Recognition of VATF by an antibody Fv

An asparagine on a helix of VATF, from Hepatospora eriocheir, lies where both chains of a designed antibody Fv meet the target, and each chain hydrogen-bonds to it. All structures and effects described here come from computation, and none from experiment.

Target sequence: MSDYSIGVIGDEETIKGLKIGGVEDKGQNIIKVTEEDSKKHISTQFYSLINNKSVVMIFISEFAADKIKNEIDDYDRFIPSILKIPSRKL

Starting design: VH: QVQLQQSGPGLVKPSQTLSLTCGISGDSISKSLTTWNWLRQSPSRGLEWLGRTQYYGRWQNDYAVSMKSRITINPDTSRNQFSLQLNSVTPEDTAVYYCARLEIVPGRGDSDIEMVWGRGTLVTVSS VL: QSVLTQPPSASGTPGQRVTISCSGSSSKVKFLLFNWYQQVPGKPPKLLIYYNDYRPSGVSDRFSGSKSGTSASLAISGLQSEDEADYYCEAQGRSSTNKVFGGGTKLTVL

The predicted pose of the binder on its target:
């Protein structure tokens, strides 16, 4: 198995579904957020994951992605890939 | 309160290895969301980020591209410190060397970044 | 070989607003994240702005950062004598290991 990890920024249901789907919790790659969390919080966690070279993909719940839309729109790296998911449709 | 204590020789001869140590008090080197960095500053080259180590399920090291062939950063969990080794030094490596801790500080849904620097160690590379 | 260019000096009078620019090269490297540091002589640098425009706790809201394309700007409003220091931008390119500092700007408060 590789040194890579998959980042997650999302609500509890999204995280639960992704863990069942095989995303391994490495202690720092899974960030639980709610709609009450600030843009600064979500953005700081987003950039923290991007700055970790082991993170090859980030799943982000749509409500969280909407809060940091400008950061995601400005993002142009191939790795990590950023994948938006509906928080209620998994 | 986290403090960083730098140690190491201030004079190194060309072609030798520069070795510095940064001791950590007030927190664990294995703390999550934390990176342990080395930087340097000289009049001729300005500020340069050299590299870092962090614990992310295992130790991960990242080095500046320009330094990658000569640099090693090692964590030492038993002594709660991390080191810098820079091989094959030349007078252009003369600088003040800093260790620094960067942490994403958890809050009530409002993250912050805290950065703590060592006092710096002047290292002169000269015969 | 810094790829980030800052003016070597800047000045203002107390109460004024001063901006310090940080310009990347025009073509090869797109910088994603800019940080700013303040360095008072004889001390290590201090983080002033991170991730383009966020302030650490304890940094006055007189300091603000912005990014436009490959360039960044630090603004200091309500200039005070204690703002006299060297200011460095730092940028991260496509790789987290491609970190580059500007050459620094010496701010004089007249």
């Amino acid at each position: 198995m590789s040194d890579y990890s998959i980042g997650v920024i999302g609500d509890e249901e999204t995280i639960k579904g992704l863990k069942i789907g095989g995303v391994e919790d490495k202690g720092q790659n899974i960030i639980k957020v709610t709609e009450e969390d600030s843009k600064k919080h979500i953005s700081t966690q987003f950039y923290s994951l991007i700055n970790n070279k082991s993170v090859v993909m980030i799943f982000i719940s749509e409500f969280a992605a909407d809060k940091i839309k400008n950061e995601i729109d400005d993002y142009d790296r191939f790795i990590p890939s950023i994948l938006k998911i509906p928080s209620r449709k998994l | 309160q986290v403090q960083l204590q730098q140690s190491g020789p201030g004079l190194v001869k060309p072609s030798q290895t520069l070795s510095l140590t940064c001791g950590i008090s007030g927190d664990s080197i294995s703390k999550s969301l934390t990176t342990w960095n080395w930087l340097r500053q000289s009049p001729s080259r300005g500020l340069e980020w050299l590299g870092r180590t962090q614990y992310y399920g295992r130790w991960q090291n990242d080095y500046a591209v320009s330094m990658k062939s000569r640099i090693t950063i090692n964590p030492d969990t038993s002594r709660n410190q991390f080191s810098l080794q820079l091989n094959s030094v030349t007078p252009e490596d003369t600088a003040v060397y800093y260790c620094a801790r960067l942490e994403i500080v958890p809050g009530r849904g409002d993250s912050d970044i805290e950065m703590v620097w060592g006092r710096g160690t002047l290292v002169t590379v000269s015969s | 070989q810094s790829v980030l260019t800052q003016p070597p000096s800047a000045s203002g009078t107390p109460g004024q607003r001063v901006t310090i620019s940080c310009s990347g090269s025009s073509s090869k490297v797109k910088f994603l994240l800019f940080n700013w540091y303040q360095q008072v002589p004889g001390k290590p640098p201090k983080l002033l702005i991170y991730y383009n425009d966020y302030r650490p706790s304890g940094v006055s809201d007189r300091f603000s950062g912005s990014k436009s394309g490959t360039s960044a700007s630090l603004a200091i409003s309500g200039l005070q004598s204690e703002d006299e220091a060297d200011y460095y931008c730092e940028a991260q390119g496509r790789s987290s290991t491609n970190k580059v500092f500007g050459g620094g700007t010496k701010l004089t408060v007249l």

Numbering runs sequentially along each chain. Binder residues are marked heavy or light, and all others belong to the target. The shared asparagine is Asn51. Heavy CDR-H1 and CDR-H2 cover Gln28 and the Asn52 to Ser54 loop, while CDR-H3 meets the helix around His41. The light chain spans Lys40, Tyr47 and the stretch from Asp74 to Arg77. Each variant is made from and compared with the current lead, initially the starting design.

Variant 1. With heavy Ser32 to Val, light Tyr50 to Phe and light Arg55 to Asp, computed binding goes down sharply. In the current lead, heavy Ser32 rests against Gln28, light Tyr50 grazes Lys40 and Thr44, and the light Arg55 backbone hydrogen-bonds to Lys40. The variant cannot be placed reliably, and no single swap can be blamed.

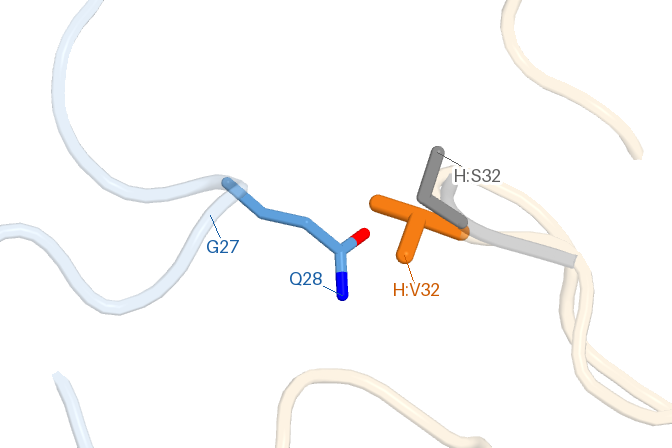
Heavy Ser32 to Val is overlaid on the earlier pose near Gly27 and Gln28, with the old side chain gray, the new orange and the target's residues blue. Dashes in these pictures mark polar contacts in a single prediction; the text goes by what most predictions agree on, which may be fewer bonds.

Variant 2. Heavy Tyr56 to Met, light Tyr50 to Gln and light Gly93 to Tyr send computed binding far down. Heavy Tyr56 ordinarily hydrogen-bonds to Ser5 and lies against Gln28 and Asn52, while the light Gly93 backbone bonds to Arg77. No dependable complex emerges to show which change matters.

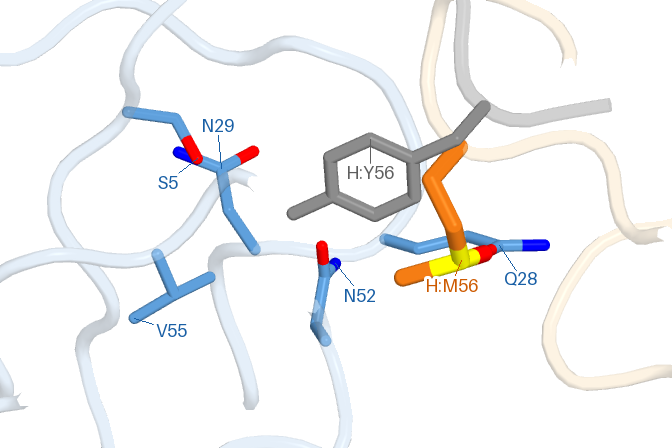
Heavy Tyr56 to Met appears with Ser5, Gln28 and Asn52.

Variant 3. Combining heavy Arg52 to Ser, heavy Ser111 to Asn and light Tyr54 to Trp takes computed binding steeply down. These positions give up hydrogen bonds to the Asn51 backbone, Gln45 and Ser43, respectively, and bonds elsewhere to Ser5, Gln28 and Lys40 also disappear. The thinner polar network probably explains the drop.

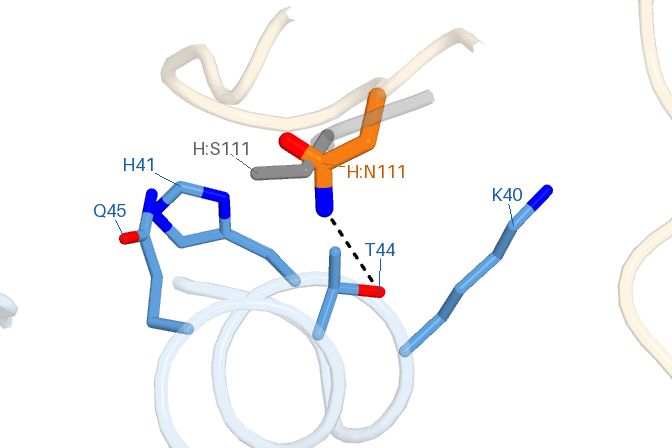
Heavy Ser111 to Asn is shown beside His41, Thr44 and Gln45.

Variant 4. On changing light Asn52 to Glu, computed binding goes down by a large margin. This CDR-L2 asparagine only brushes Tyr47, and the variant has no trustworthy placement, so the contacts leave the loss unexplained.

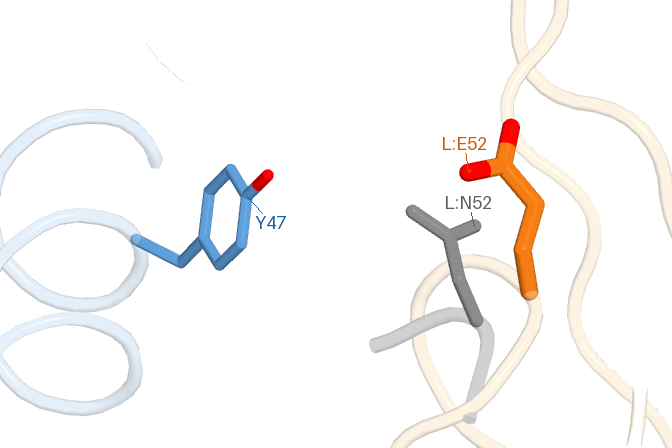
Light Asn52 to Glu is overlaid on the earlier pose beside Tyr47.

Variant 5. Light Arg94 to Ser leaves computed binding about level. This CDR-L3 position hydrogen-bonds to Arg77 through its backbone, which serine supplies equally well. The swap is not adopted here.

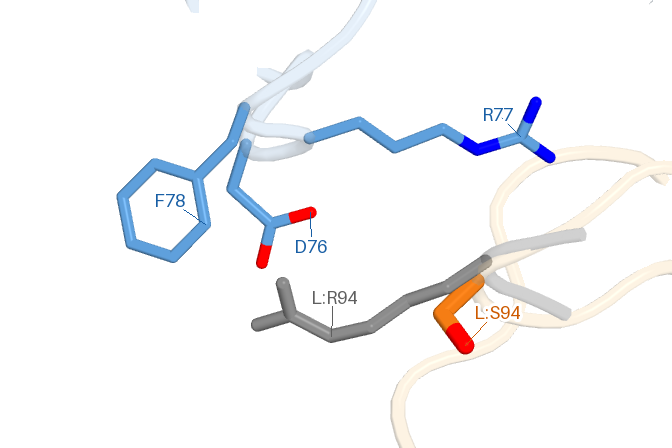
Light Arg94 to Ser is drawn with Asp76, Arg77 and Phe78.

Variant 6. Heavy Ser111 to Phe drives computed binding far down. The CDR-H3 serine nestles against His41 and Thr44 and hydrogen-bonds to His41 and Gln45. The variant yields no reliable complex, plausibly because a phenyl ring is too bulky here and cannot replace the hydroxyl's bonds.

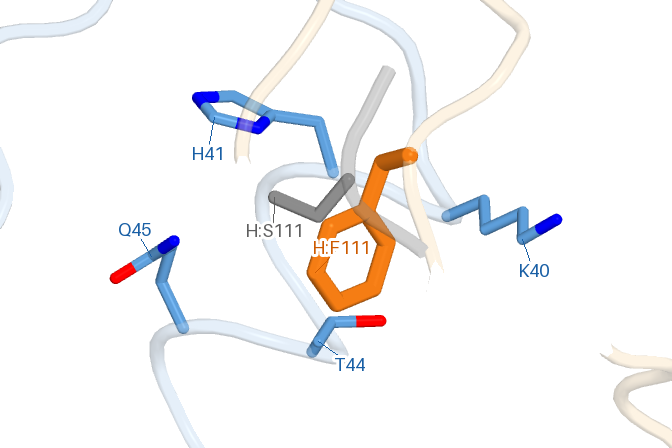
Heavy Ser111 to Phe is overlaid on the earlier pose near His41, Thr44 and Gln45.

Variant 7. After heavy Gln60 to Leu, computed binding holds roughly steady. In CDR-H2, a hydrogen bond to Ser54 gives way to packing against Lys53. Lysine's long hydrocarbon stem can partner a nonpolar side chain, which may make this an even trade. The starting design remains the current lead.

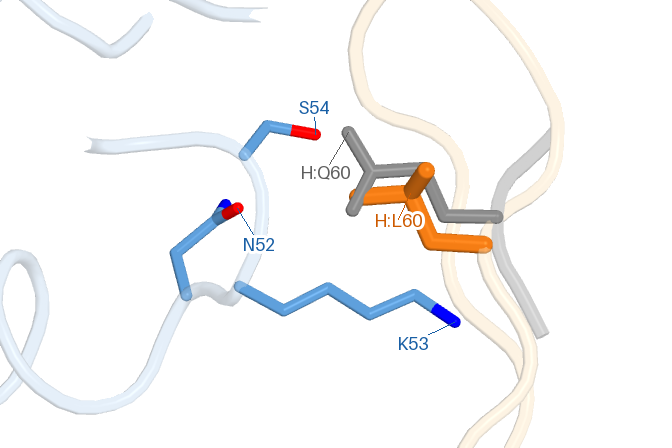
Heavy Gln60 to Leu appears beside Asn52, Lys53 and Ser54.

Variant 8. With light Thr97 to Tyr, computed binding goes up. The CDR-L3 threonine has no lasting contact, whereas tyrosine lies against Asn51, taking over that packing from light Ser96. Light Arg94 also settles against Asp76. The ring's longer reach and broad face probably help, and this variant becomes the current lead.

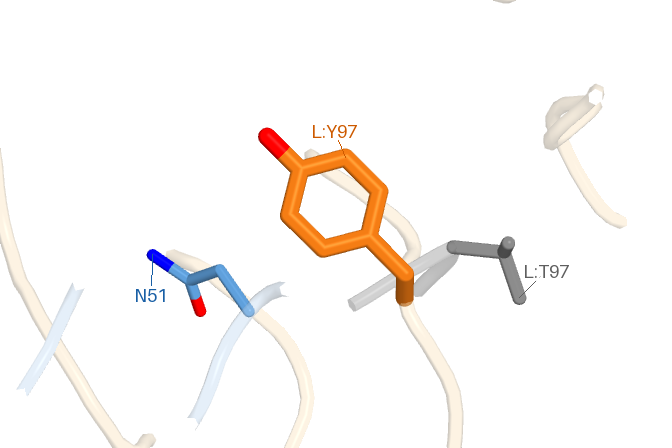
Light Thr97 to Tyr is shown with Asn51.

Variant 9. Heavy Ile104 to Thr makes little difference to computed binding. The CDR-H3 threonine stays against Ser48 and adds a hydrogen bond to it. That bond and new contacts elsewhere bring no net gain, perhaps because burying a hydroxyl costs it its bonds to water. The swap is set aside.

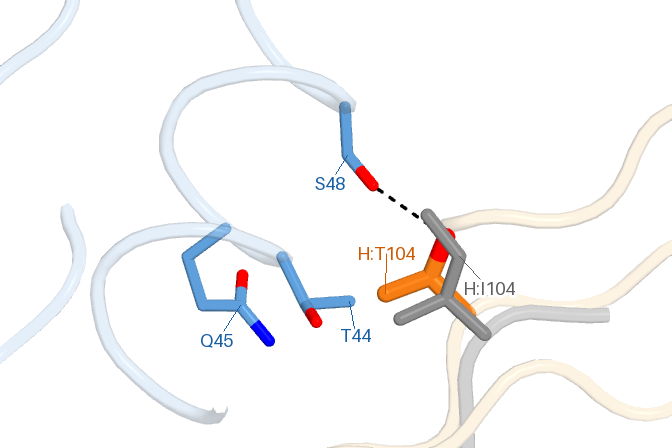
Heavy Ile104 to Thr is drawn with Thr44, Gln45 and Ser48.

Variant 10. Changing heavy Gln60 to Arg brings computed binding down. In the current lead, the glutamine hydrogen-bonds to Asn52 and Ser54. Arginine keeps Ser54 and reaches the Asp3 backbone, but puts its positive charge near Lys26. Heavy Arg58 also leaves Asp3, and heavy Asn61 loses its backbone bond to Lys53, suggesting that the longer side chain unsettles its neighbours.

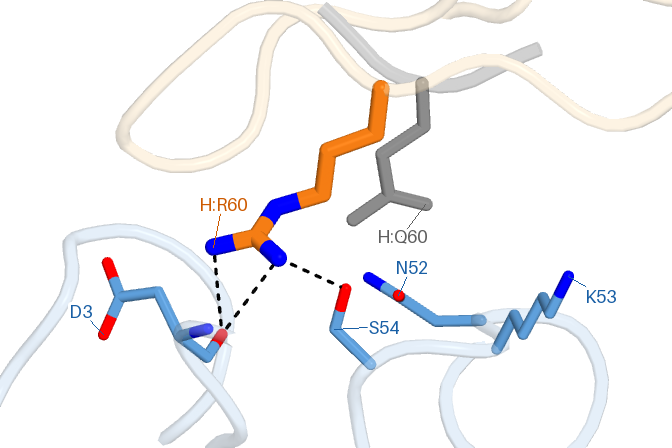
Heavy Gln60 to Arg appears with Asp3, Asn52, Lys53 and Ser54.

Variant 11. Under heavy Tyr56 to Phe, heavy Gln60 to Arg and heavy Ile104 to Thr, computed binding goes down. Phenylalanine packs broadly but lacks the hydroxyl that bonds to Ser5, while threonine again bonds to Ser48. Heavy Arg58 and heavy Asn61 lose the same contacts as in variant 10, so the arginine swap may be enough to explain the decline.

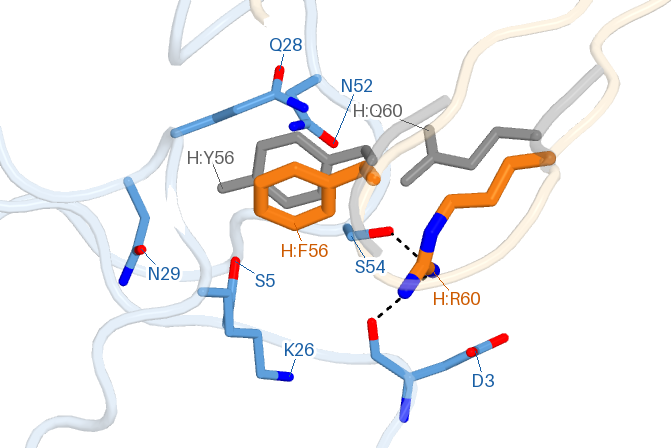
Heavy Tyr56 to Phe and heavy Gln60 to Arg are shown among Asp3, Ser5, Lys26, Gln28 and Ser54.

Variant 12. Heavy Gln60 to Tyr, light Lys30 to His and light Leu33 to Tyr together move computed binding down. The light swaps add hydrogen bonds to Asp76 and Asn51, respectively, but light Gln92 loses its own bond to Asn51. Heavy Tyr60 lies against Lys53 and Ser54 without the glutamine's bonds. New contacts seem to come at the expense of existing ones, though each swap's share is unknown.

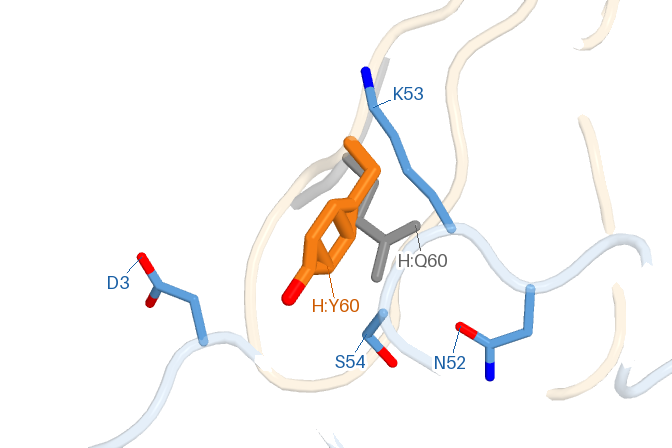
Heavy Gln60 to Tyr is drawn beside Asn52, Lys53 and Ser54.

Variant 13. Light Tyr54 to Leu moves computed binding up. The CDR-L2 leucine still rests on Lys40 and Ser43, while giving up hydrogen bonds to Ser43 and Glu71. Heavy Ile104 and light Tyr50 now press against Thr44, the latter also hydrogen-bonding to it. The smaller side chain may let the binder sit closer to the helix. This becomes the current lead, with light Tyr97 retained.

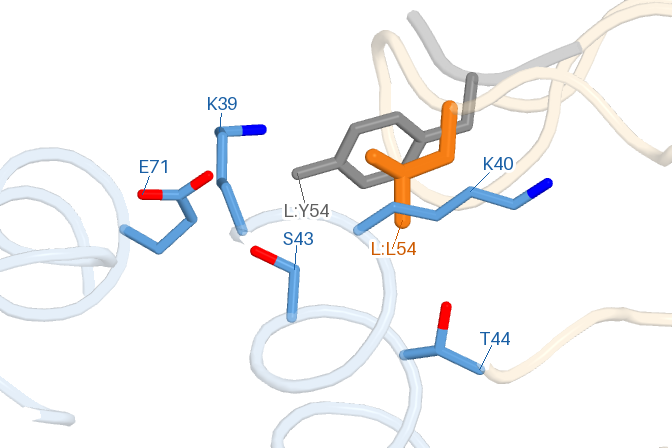
Light Tyr54 to Leu appears with Lys40, Ser43, Thr44 and Glu71.

Variant 14. With heavy Gln60 to Ile, computed binding is essentially unchanged. Contact with Lys53 persists and the bond to Ser54 goes. As with leucine, an aliphatic side chain seems an adequate substitute, but the current lead keeps glutamine.

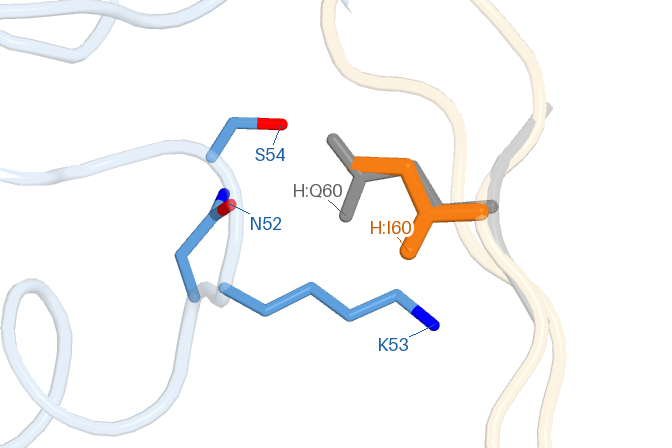
Heavy Gln60 to Ile is shown near Asn52, Lys53 and Ser54.

Variant 15. When heavy Tyr55 to Asp joins light Lys30 to Arg and light Arg94 to Ser, computed binding goes up. In CDR-L1, light Arg30 forms a salt bridge with Asp76, where the lysine has no stable partner. Light Ser94 replaces its predecessor's salt bridge to Asp76 with a hydrogen bond and keeps the backbone bond to Arg77. Heavy Asp55 bonds to Gln28 through its backbone, although heavy Tyr56 loses contact with Ser5, Gln28 and Ser54. The rearrangement around Asp76 may contribute, but the gain belongs to the set, and all three swaps enter the current lead.

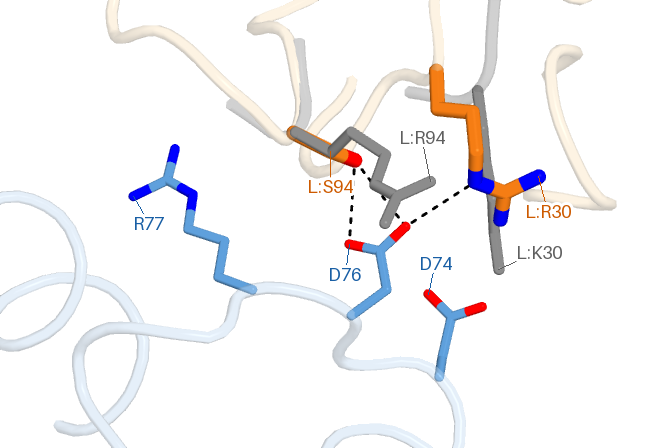
Light Arg94 to Ser and light Lys30 to Arg are drawn with Asp74, Asp76 and Arg77.

Variant 16. Heavy Gly109 to His leaves computed binding much as it is. The CDR-H3 glycine only skims the target, whereas histidine touches Glu36 and hydrogen-bonds to Asp37 and, through its backbone, Ser38. The contacts do not reveal why this brings no benefit, and the swap is dropped.

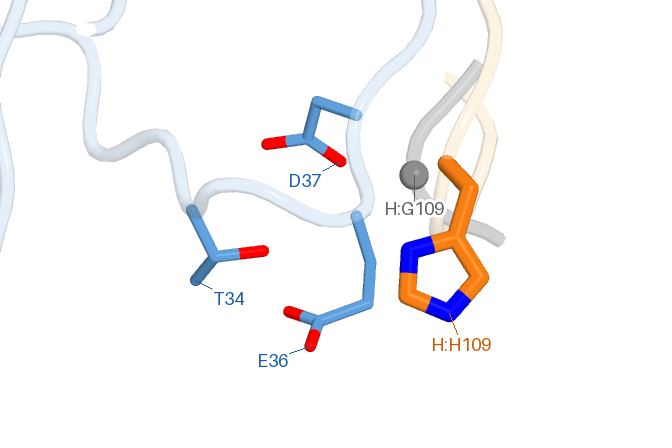
Heavy Gly109 to His appears beside Thr34, Glu36 and Asp37.

Variant 17. After light Leu33 to Arg, computed binding goes down steeply. The CDR-L1 leucine lies against Tyr47, but arginine pairs with Asp76 instead, close to the like charge of Arg77. Light Arg30 loses its salt bridge and light Gly93 its bond to Arg77. The swap apparently sacrifices nonpolar packing to compete for an acid that already has a partner.

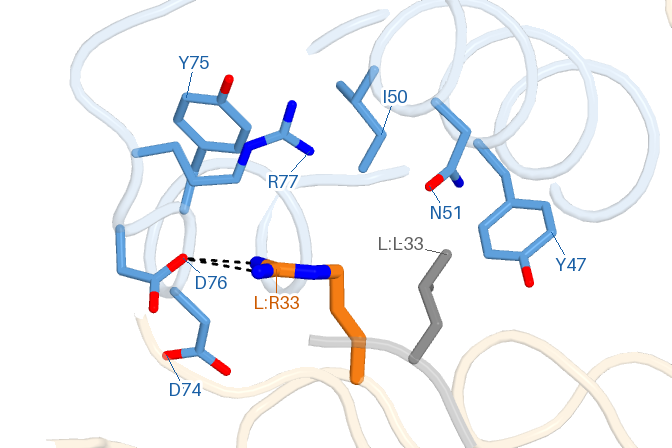
Light Leu33 to Arg is shown with Tyr47, Asp76 and Arg77.

The best design is variant 15, whose computed binding is far above that of the start and whose interface is predicted with confidence. It carries heavy Tyr55 to Asp, light Lys30 to Arg, light Tyr54 to Leu, light Arg94 to Ser and light Thr97 to Tyr.

Final design: VH: QVQLQQSGPGLVKPSQTLSLTCGISGDSISKSLTTWNWLRQSPSRGLEWLGRTQDYGRWQNDYAVSMKSRITINPDTSRNQFSLQLNSVTPEDTAVYYCARLEIVPGRGDSDIEMVWGRGTLVTVSS VL: QSVLTQPPSASGTPGQRVTISCSGSSSKVRFLLFNWYQQVPGKPPKLLIYYNDLRPSGVSDRFSGSKSGTSASLAISGLQSEDEADYYCEAQGSSSYNKVFGGGTKLTVL

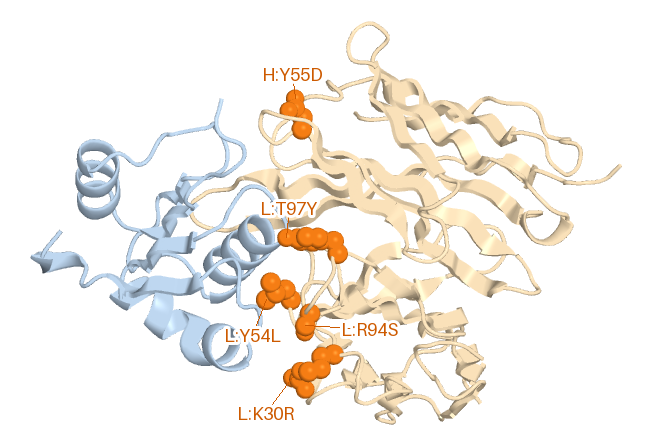
The final complex shows the target in pale blue and the binder in pale orange, with side chains that differ from the start as orange spheres.

Along the helix from Lys40 to Tyr47, the predictions favor nonpolar and aromatic cover from light Leu33, light Tyr50, light Tyr51 and light Leu54, with the small, polar heavy Ser111 at His41 and Gln45. At Asn51 they favor the ring of light Tyr97, alongside hydrogen bonds from heavy Arg52 and light Gln92. The best model pairs Asp76 with light Arg30 and light Ser94, Asp74 with light Lys67, and Lys53 with heavy Asp62, while binder backbone groups hold Gln28 and Arg77. Heavy position 60 accepts glutamine, leucine or isoleucine.

The predictions disfavor a bulky ring at heavy 111, arginine at heavy 60 or light 33, and glutamate at light 52. They give little reward for extra hydrogen bonds alone, especially when a new contact displaces those of its neighbours.